Substitutions in a nanobody against a PadR family regulator

The target is a transcriptional regulator of the PadR family. The site considered here spans helices, strands and a loop, with a mix of aromatic, aliphatic and charged side chains.

Target sequence: MAKSTTLLQGTLDLLILHSLGRGPLHGYAIAQTIHLLSDEVLTVEEGSLYPALYRLELDGALSSSWGLSENNRKAKYYEITRRGRKLIADQHQAWDRLSAAVDRVLARQPQ

Starting nanobody sequence: QVQLVESGGGLVQAGGSLRLSCAASGRIYSNGVLGWFRQAPGKERESVAAIFVSDGSRHYADSVKGRFTISRDNSKNTVYLQMNSLKPEDTAVYYCAAIFFRSGEPGGPIEYWGQGTQVTVSS

All structures and outcomes here are computed, and none is measured by experiment. Numbering is sequential along each chain and follows no antibody scheme. Each mutant is made from and compared with the incumbent, the best design so far, and every substitution is in the binder.

Is binding predicted to be preserved in the F52L mutant? The starting design has no reliable pose, so the contacts of its CDR2 residue Phe52 are unknown. No, predicted binding is reduced. Leucine is still hydrophobic, which suggests that the ring's size or shape matters.

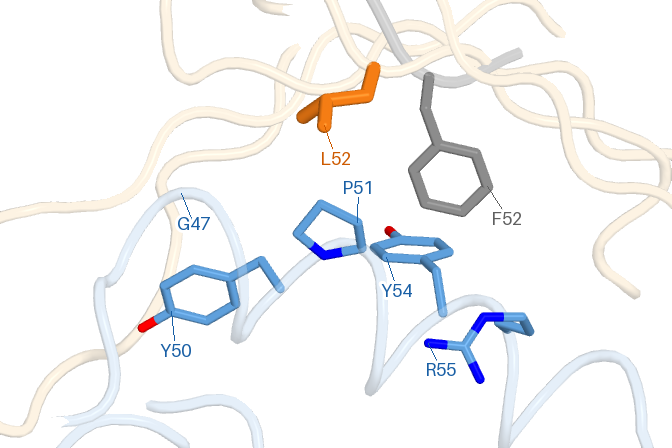
F52L is shown with target Pro51, Tyr54 and Arg55, with the old side chain gray, the new one orange and target residues blue. These views use one predicted model apiece and draw its polar contacts as dashes; a bond that most other predictions lack is treated as absent in the text.

Does F52E, at the same position, make a better, worse or equivalent binder? It is predicted to be worse. Neither version docks convincingly, but a second loss supports a preference for phenylalanine here.

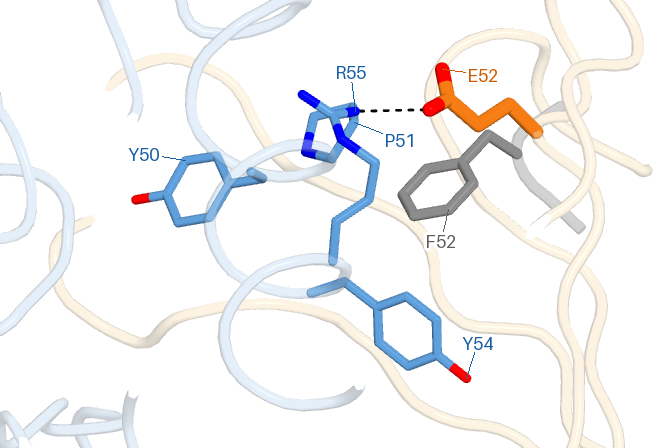
F52E is shown with target Tyr50, Pro51, Tyr54 and Arg55.

If E105G removes a CDR3 side chain whose partners are unknown, does the binder hold on any differently? Not really; predicted binding is about the same, and the start remains the incumbent. The glutamate seems to add little in this still poorly placed binder.

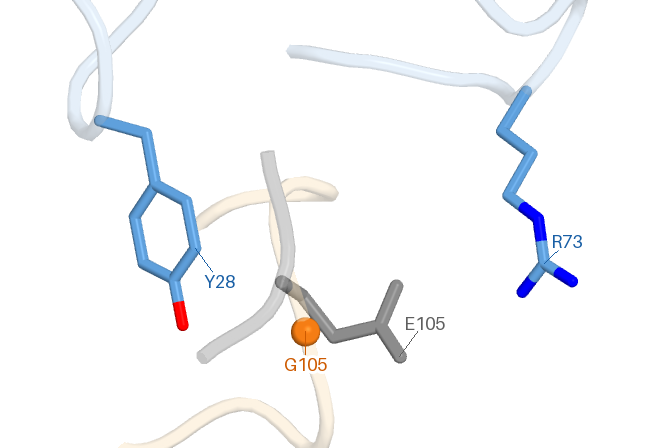
E105G is shown with target Tyr28 and Arg73.

Which direction does binding move with I99M and F101K, at two hydrophobic CDR3 residues with no defined contacts? The prediction moves downward. There is no dependable structure to explain the loss, and the two effects cannot be separated.

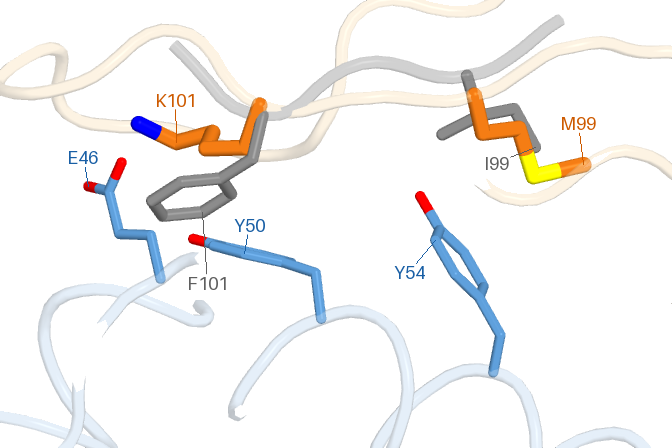
I99M and F101K are shown with target Glu46, Tyr50 and Tyr54.

Is binding preserved with V53L in CDR2 and G107E in CDR3, where the old contacts are again unknown? It is preserved and greatly improved in the prediction, and this mutant becomes the incumbent. A pose now emerges, in which binder Glu107 grazes target Trp66, Lys74, Ala75 and Lys76, while Leu53 finds no consistent partner. An acid plausibly suits these lysine-bearing strands, though neither substitution is tested alone.

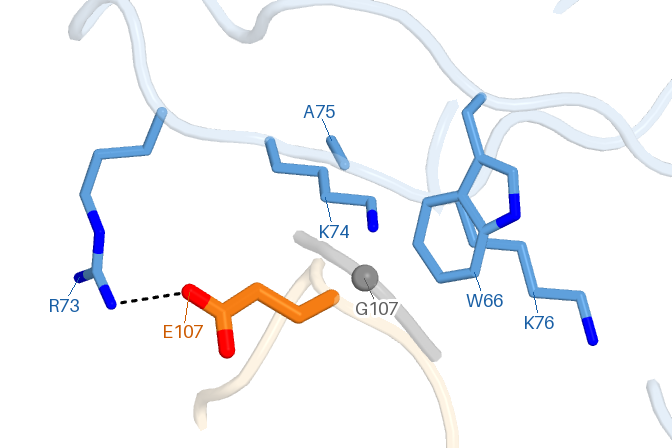
G107E is shown with target Trp66, Lys74, Ala75 and Lys76, with the old binder laid onto the new pose.

Do V33E and H59M make a better, worse or equivalent binder? Val33 in CDR1 rests on target Tyr54, while His59 in CDR2 lies against target Leu58 and hydrogen bonds to target Asp59. The mutant is predicted to be far worse, and it has no settled pose. Burying a charge against the tyrosine may be costly, but losing the histidine could also contribute.

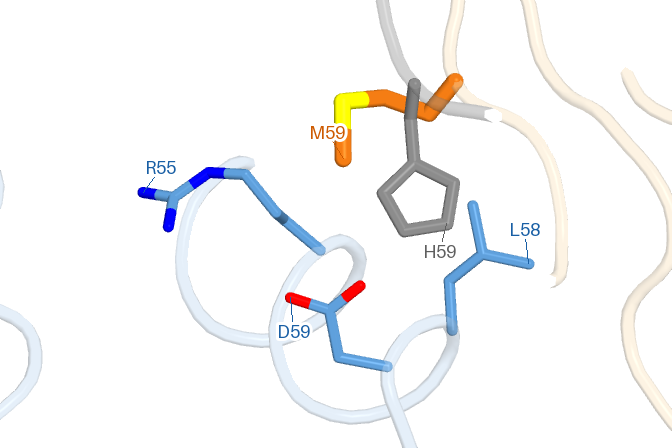
H59M is shown with target Arg55, Leu58 and Asp59.

If F101M replaces the CDR3 ring that sits against target Tyr50, Pro51 and Tyr54, does the binder hold on differently? Yes, it loses much of its predicted hold and can no longer be placed reliably. Flexible methionine is probably a poor substitute for a flat ring on this patch of target rings.

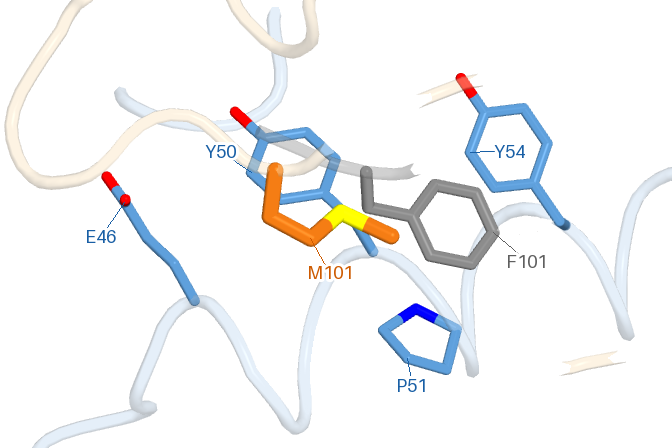
F101M is shown with target Glu46, Tyr50, Pro51 and Tyr54.

Which direction does binding move with E105Q, given that binder Glu105 only brushes target Tyr50? Predicted binding moves downward. Gln105 skims target Glu46 and Tyr50, and the pose shifts, adding packing elsewhere but breaking the hydrogen bond from binder His59 to target Asp59. The faint contacts at position 105 do not explain the loss.

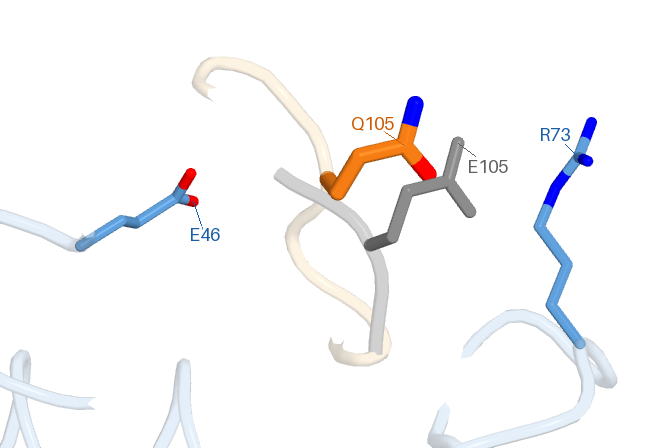
E105Q is shown with target Glu46 and Arg73.

Is binding preserved with G104L, at a CDR3 glycine whose backbone hydrogen bonds to target Glu46? No, it is predicted to be reduced. Leu104 trades that bond for packing against target Tyr28, Ala31 and Tyr50. The shifted binder gains other contacts, but its Phe101 leaves target Tyr54 and its His59 loses the bond to target Asp59. The added bulk may push the loop out of a better arrangement.

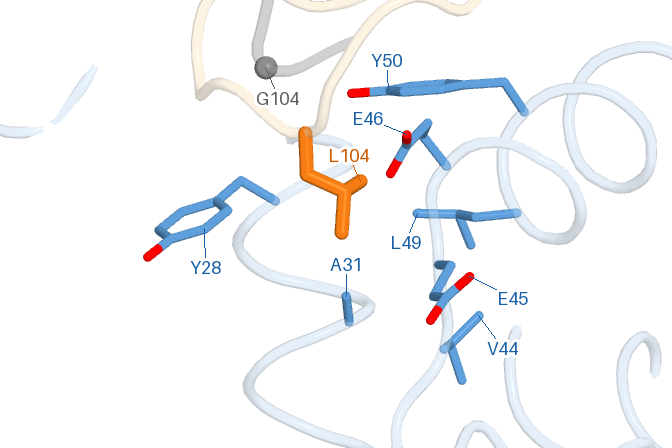
G104L is shown with target Tyr28, Ala31, Glu46 and Tyr50.

Is the mutant with H59D and P106Y better, worse or equivalent? Binder His59 engages target Leu58 and Asp59, while Pro106 in CDR3 rests on target Ala75 and shares a backbone hydrogen bond with target Lys76. It is a better binder in the prediction and becomes the incumbent. Tyr106 lies along target Lys74, and binder Asp59 keeps the Leu58 contact but sits near the like charge of target Asp59. As the pose shifts, binder Phe52 leaves target Pro51, binder Asn31 bonds to the backbone of target Gly47, and framework Phe37 and Ser47 reach target Tyr54. The gains may outweigh the repulsion, but the credit belongs to the pair.

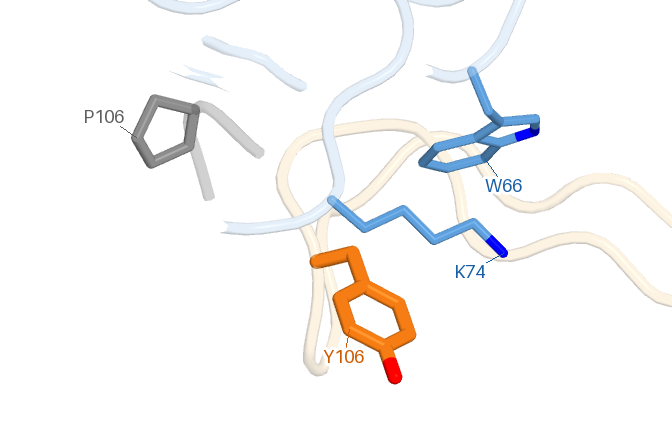
P106Y is shown with target Trp66 and Lys74, with the old binder laid onto the new pose.

If we swap in F101T and R102L, does the hold change? Binder Phe101 covers target Tyr50, Pro51 and Tyr54, whereas its neighbor Arg102 has only glancing contact with target Glu46 and Tyr50. Yes, the predicted hold weakens sharply, leaving no trustworthy pose. Given F101M, losing the ring is a likely cause, although R102L may add to it.

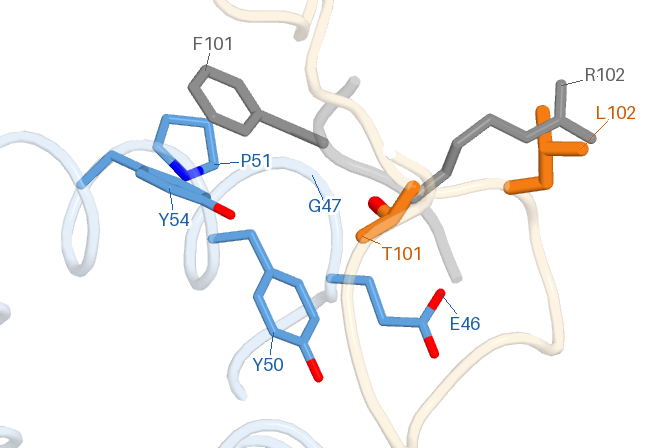
F101T and R102L are shown with target Glu46, Tyr50, Pro51 and Tyr54.

Which direction does binding move with V33A, which trims the CDR1 side chain touching target Tyr54? Predicted binding moves upward, and this mutant becomes the incumbent. Ala33 still touches that tyrosine, and binder Phe52 gains contact with target Pro51 and Leu58. Binder Ser47 loses its hydrogen bond to target Tyr54, but the two Asp59 residues are no longer close. The smaller side chain probably lets the surfaces fit more snugly.

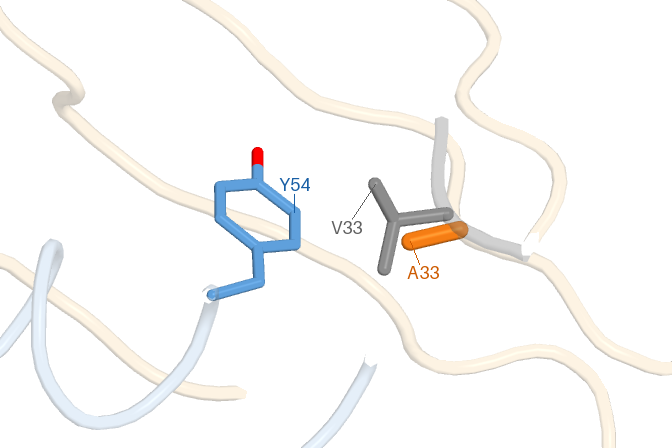
V33A is shown with target Tyr54.

Is binding preserved with D59Y, where the binder's aspartate only lightly touches target Arg55 and Leu58? No, predicted binding is greatly reduced. Tyr59 presses on target Leu58 and hydrogen bonds to its backbone, but the pose shifts. Despite new contacts elsewhere, binder Ala33 and Phe37 leave target Tyr54, and binder Asn31 loses its bond to target Gly47. The large ring may lever the binder away from more valuable contacts.

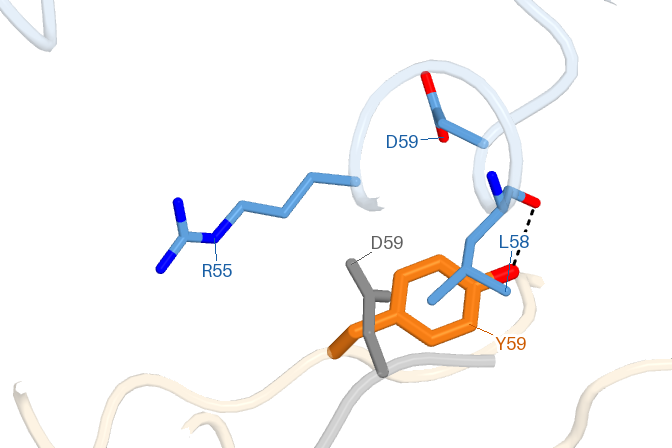
D59Y is shown with target Arg55, Leu58 and Asp59.

Do F52I and E107D make a better, worse or equivalent binder? Binder Phe52 spans target Pro51, Tyr54, Arg55 and Leu58. Binder Glu107 now nestles against target His26, Tyr28 and Ala75, with hydrogen bonds to target Tyr50 and the backbones of Tyr28, Lys74 and Lys76. The mutant is predicted to be far worse. Ile52 reaches only target Tyr54, while Asp107 keeps most contacts but bonds to target His26 in place of Tyr50. Binder Asn31 and Ser103 also lose hydrogen bonds. Shorter reach at either position could be responsible.

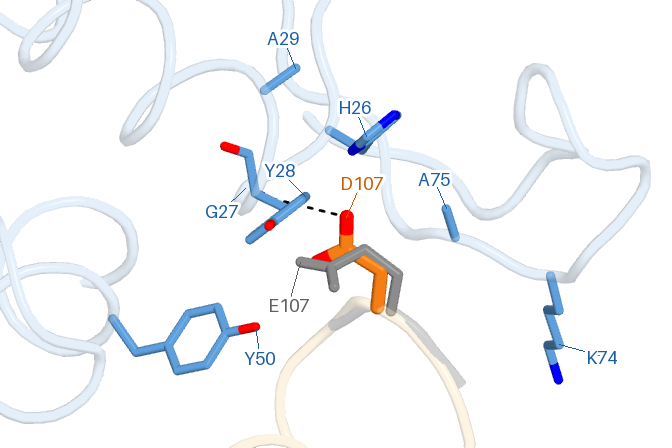
E107D is shown with target His26, Tyr28, Tyr50, Lys74 and Ala75.

Does the binder hold on differently with Y106E and P109L in CDR3? Tyr106 lies against target Trp66 and Lys74, and Pro109 against target Tyr50 and Lys76. Yes, it is expected to lose much of its hold. Glu106 bonds instead to target Ser69 and Asn71, and Leu109 meets target Trp66 and Lys76. In the shifted pose, binder Asn31, Phe52 and Phe101 each lose a contact. Removing the aromatic ring, the rigid proline or both may reshape the loop.

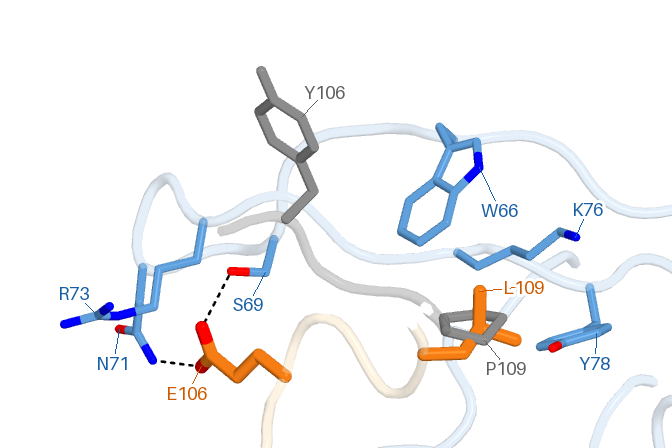
Y106E and P109L are shown with target Trp66, Ser69, Asn71 and Lys76, with the old binder laid onto the new pose.

Which direction does binding move with F52Y and I99L? Both old residues touch target Tyr54, and Phe52 also meets target Pro51, Arg55 and Leu58. The prediction moves steeply downward, and the pose becomes uncertain. The fit may be too tight for an added hydroxyl or a relocated branch, though no contacts are available to tell which.

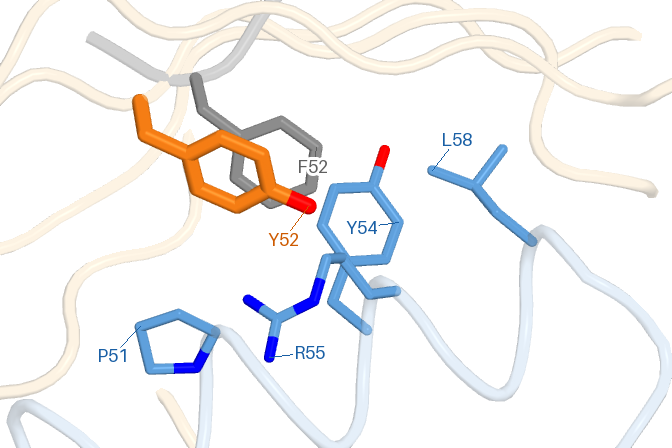
F52Y is shown with target Pro51, Tyr54, Arg55 and Leu58.

The best design carries V33A, V53L, H59D, P106Y and G107E, and is predicted to bind far better than the start, with a confidently modelled interface.

Its sequence: QVQLVESGGGLVQAGGSLRLSCAASGRIYSNGALGWFRQAPGKERESVAAIFLSDGSRDYADSVKGRFTISRDNSKNTVYLQMNSLKPEDTAVYYCAAIFFRSGEYEGPIEYWGQGTQVTVSS

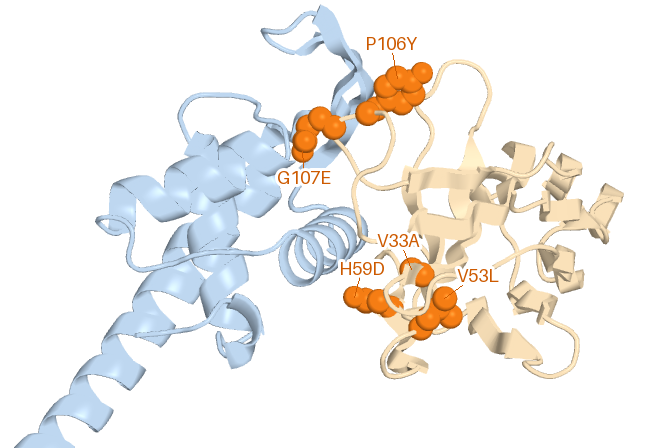
The whole final complex is shown with the target pale blue, the binder pale orange and the side chains that differ from the start as orange spheres.

The predictions favor a close hydrophobic fit around target Tyr50, Pro51, Tyr54 and Leu58. The binder supplies it with phenylalanines at 52 and 101 and a small alanine at 33, supported by Phe37, Ala50 and Ile99. Single substitutions give the clearest evidence for the first three.

Along the target's strands, the favored CDR3 combines acids with rings. Binder Glu107 makes a network of hydrogen bonds, Tyr106 covers target Trp66 and Lys74, and Pro109 and Glu111 meet target Lys76, the latter through a salt bridge. These preferences rest on paired substitutions or modelled contacts alone.

The predictions disfavor replacing either CDR phenylalanine at 52 or 101, adding bulk at 59 or 104, and possibly placing a charge at 33. A larger side chain can gain contacts of its own and still lower predicted binding, probably because it disturbs the packing around target Tyr54.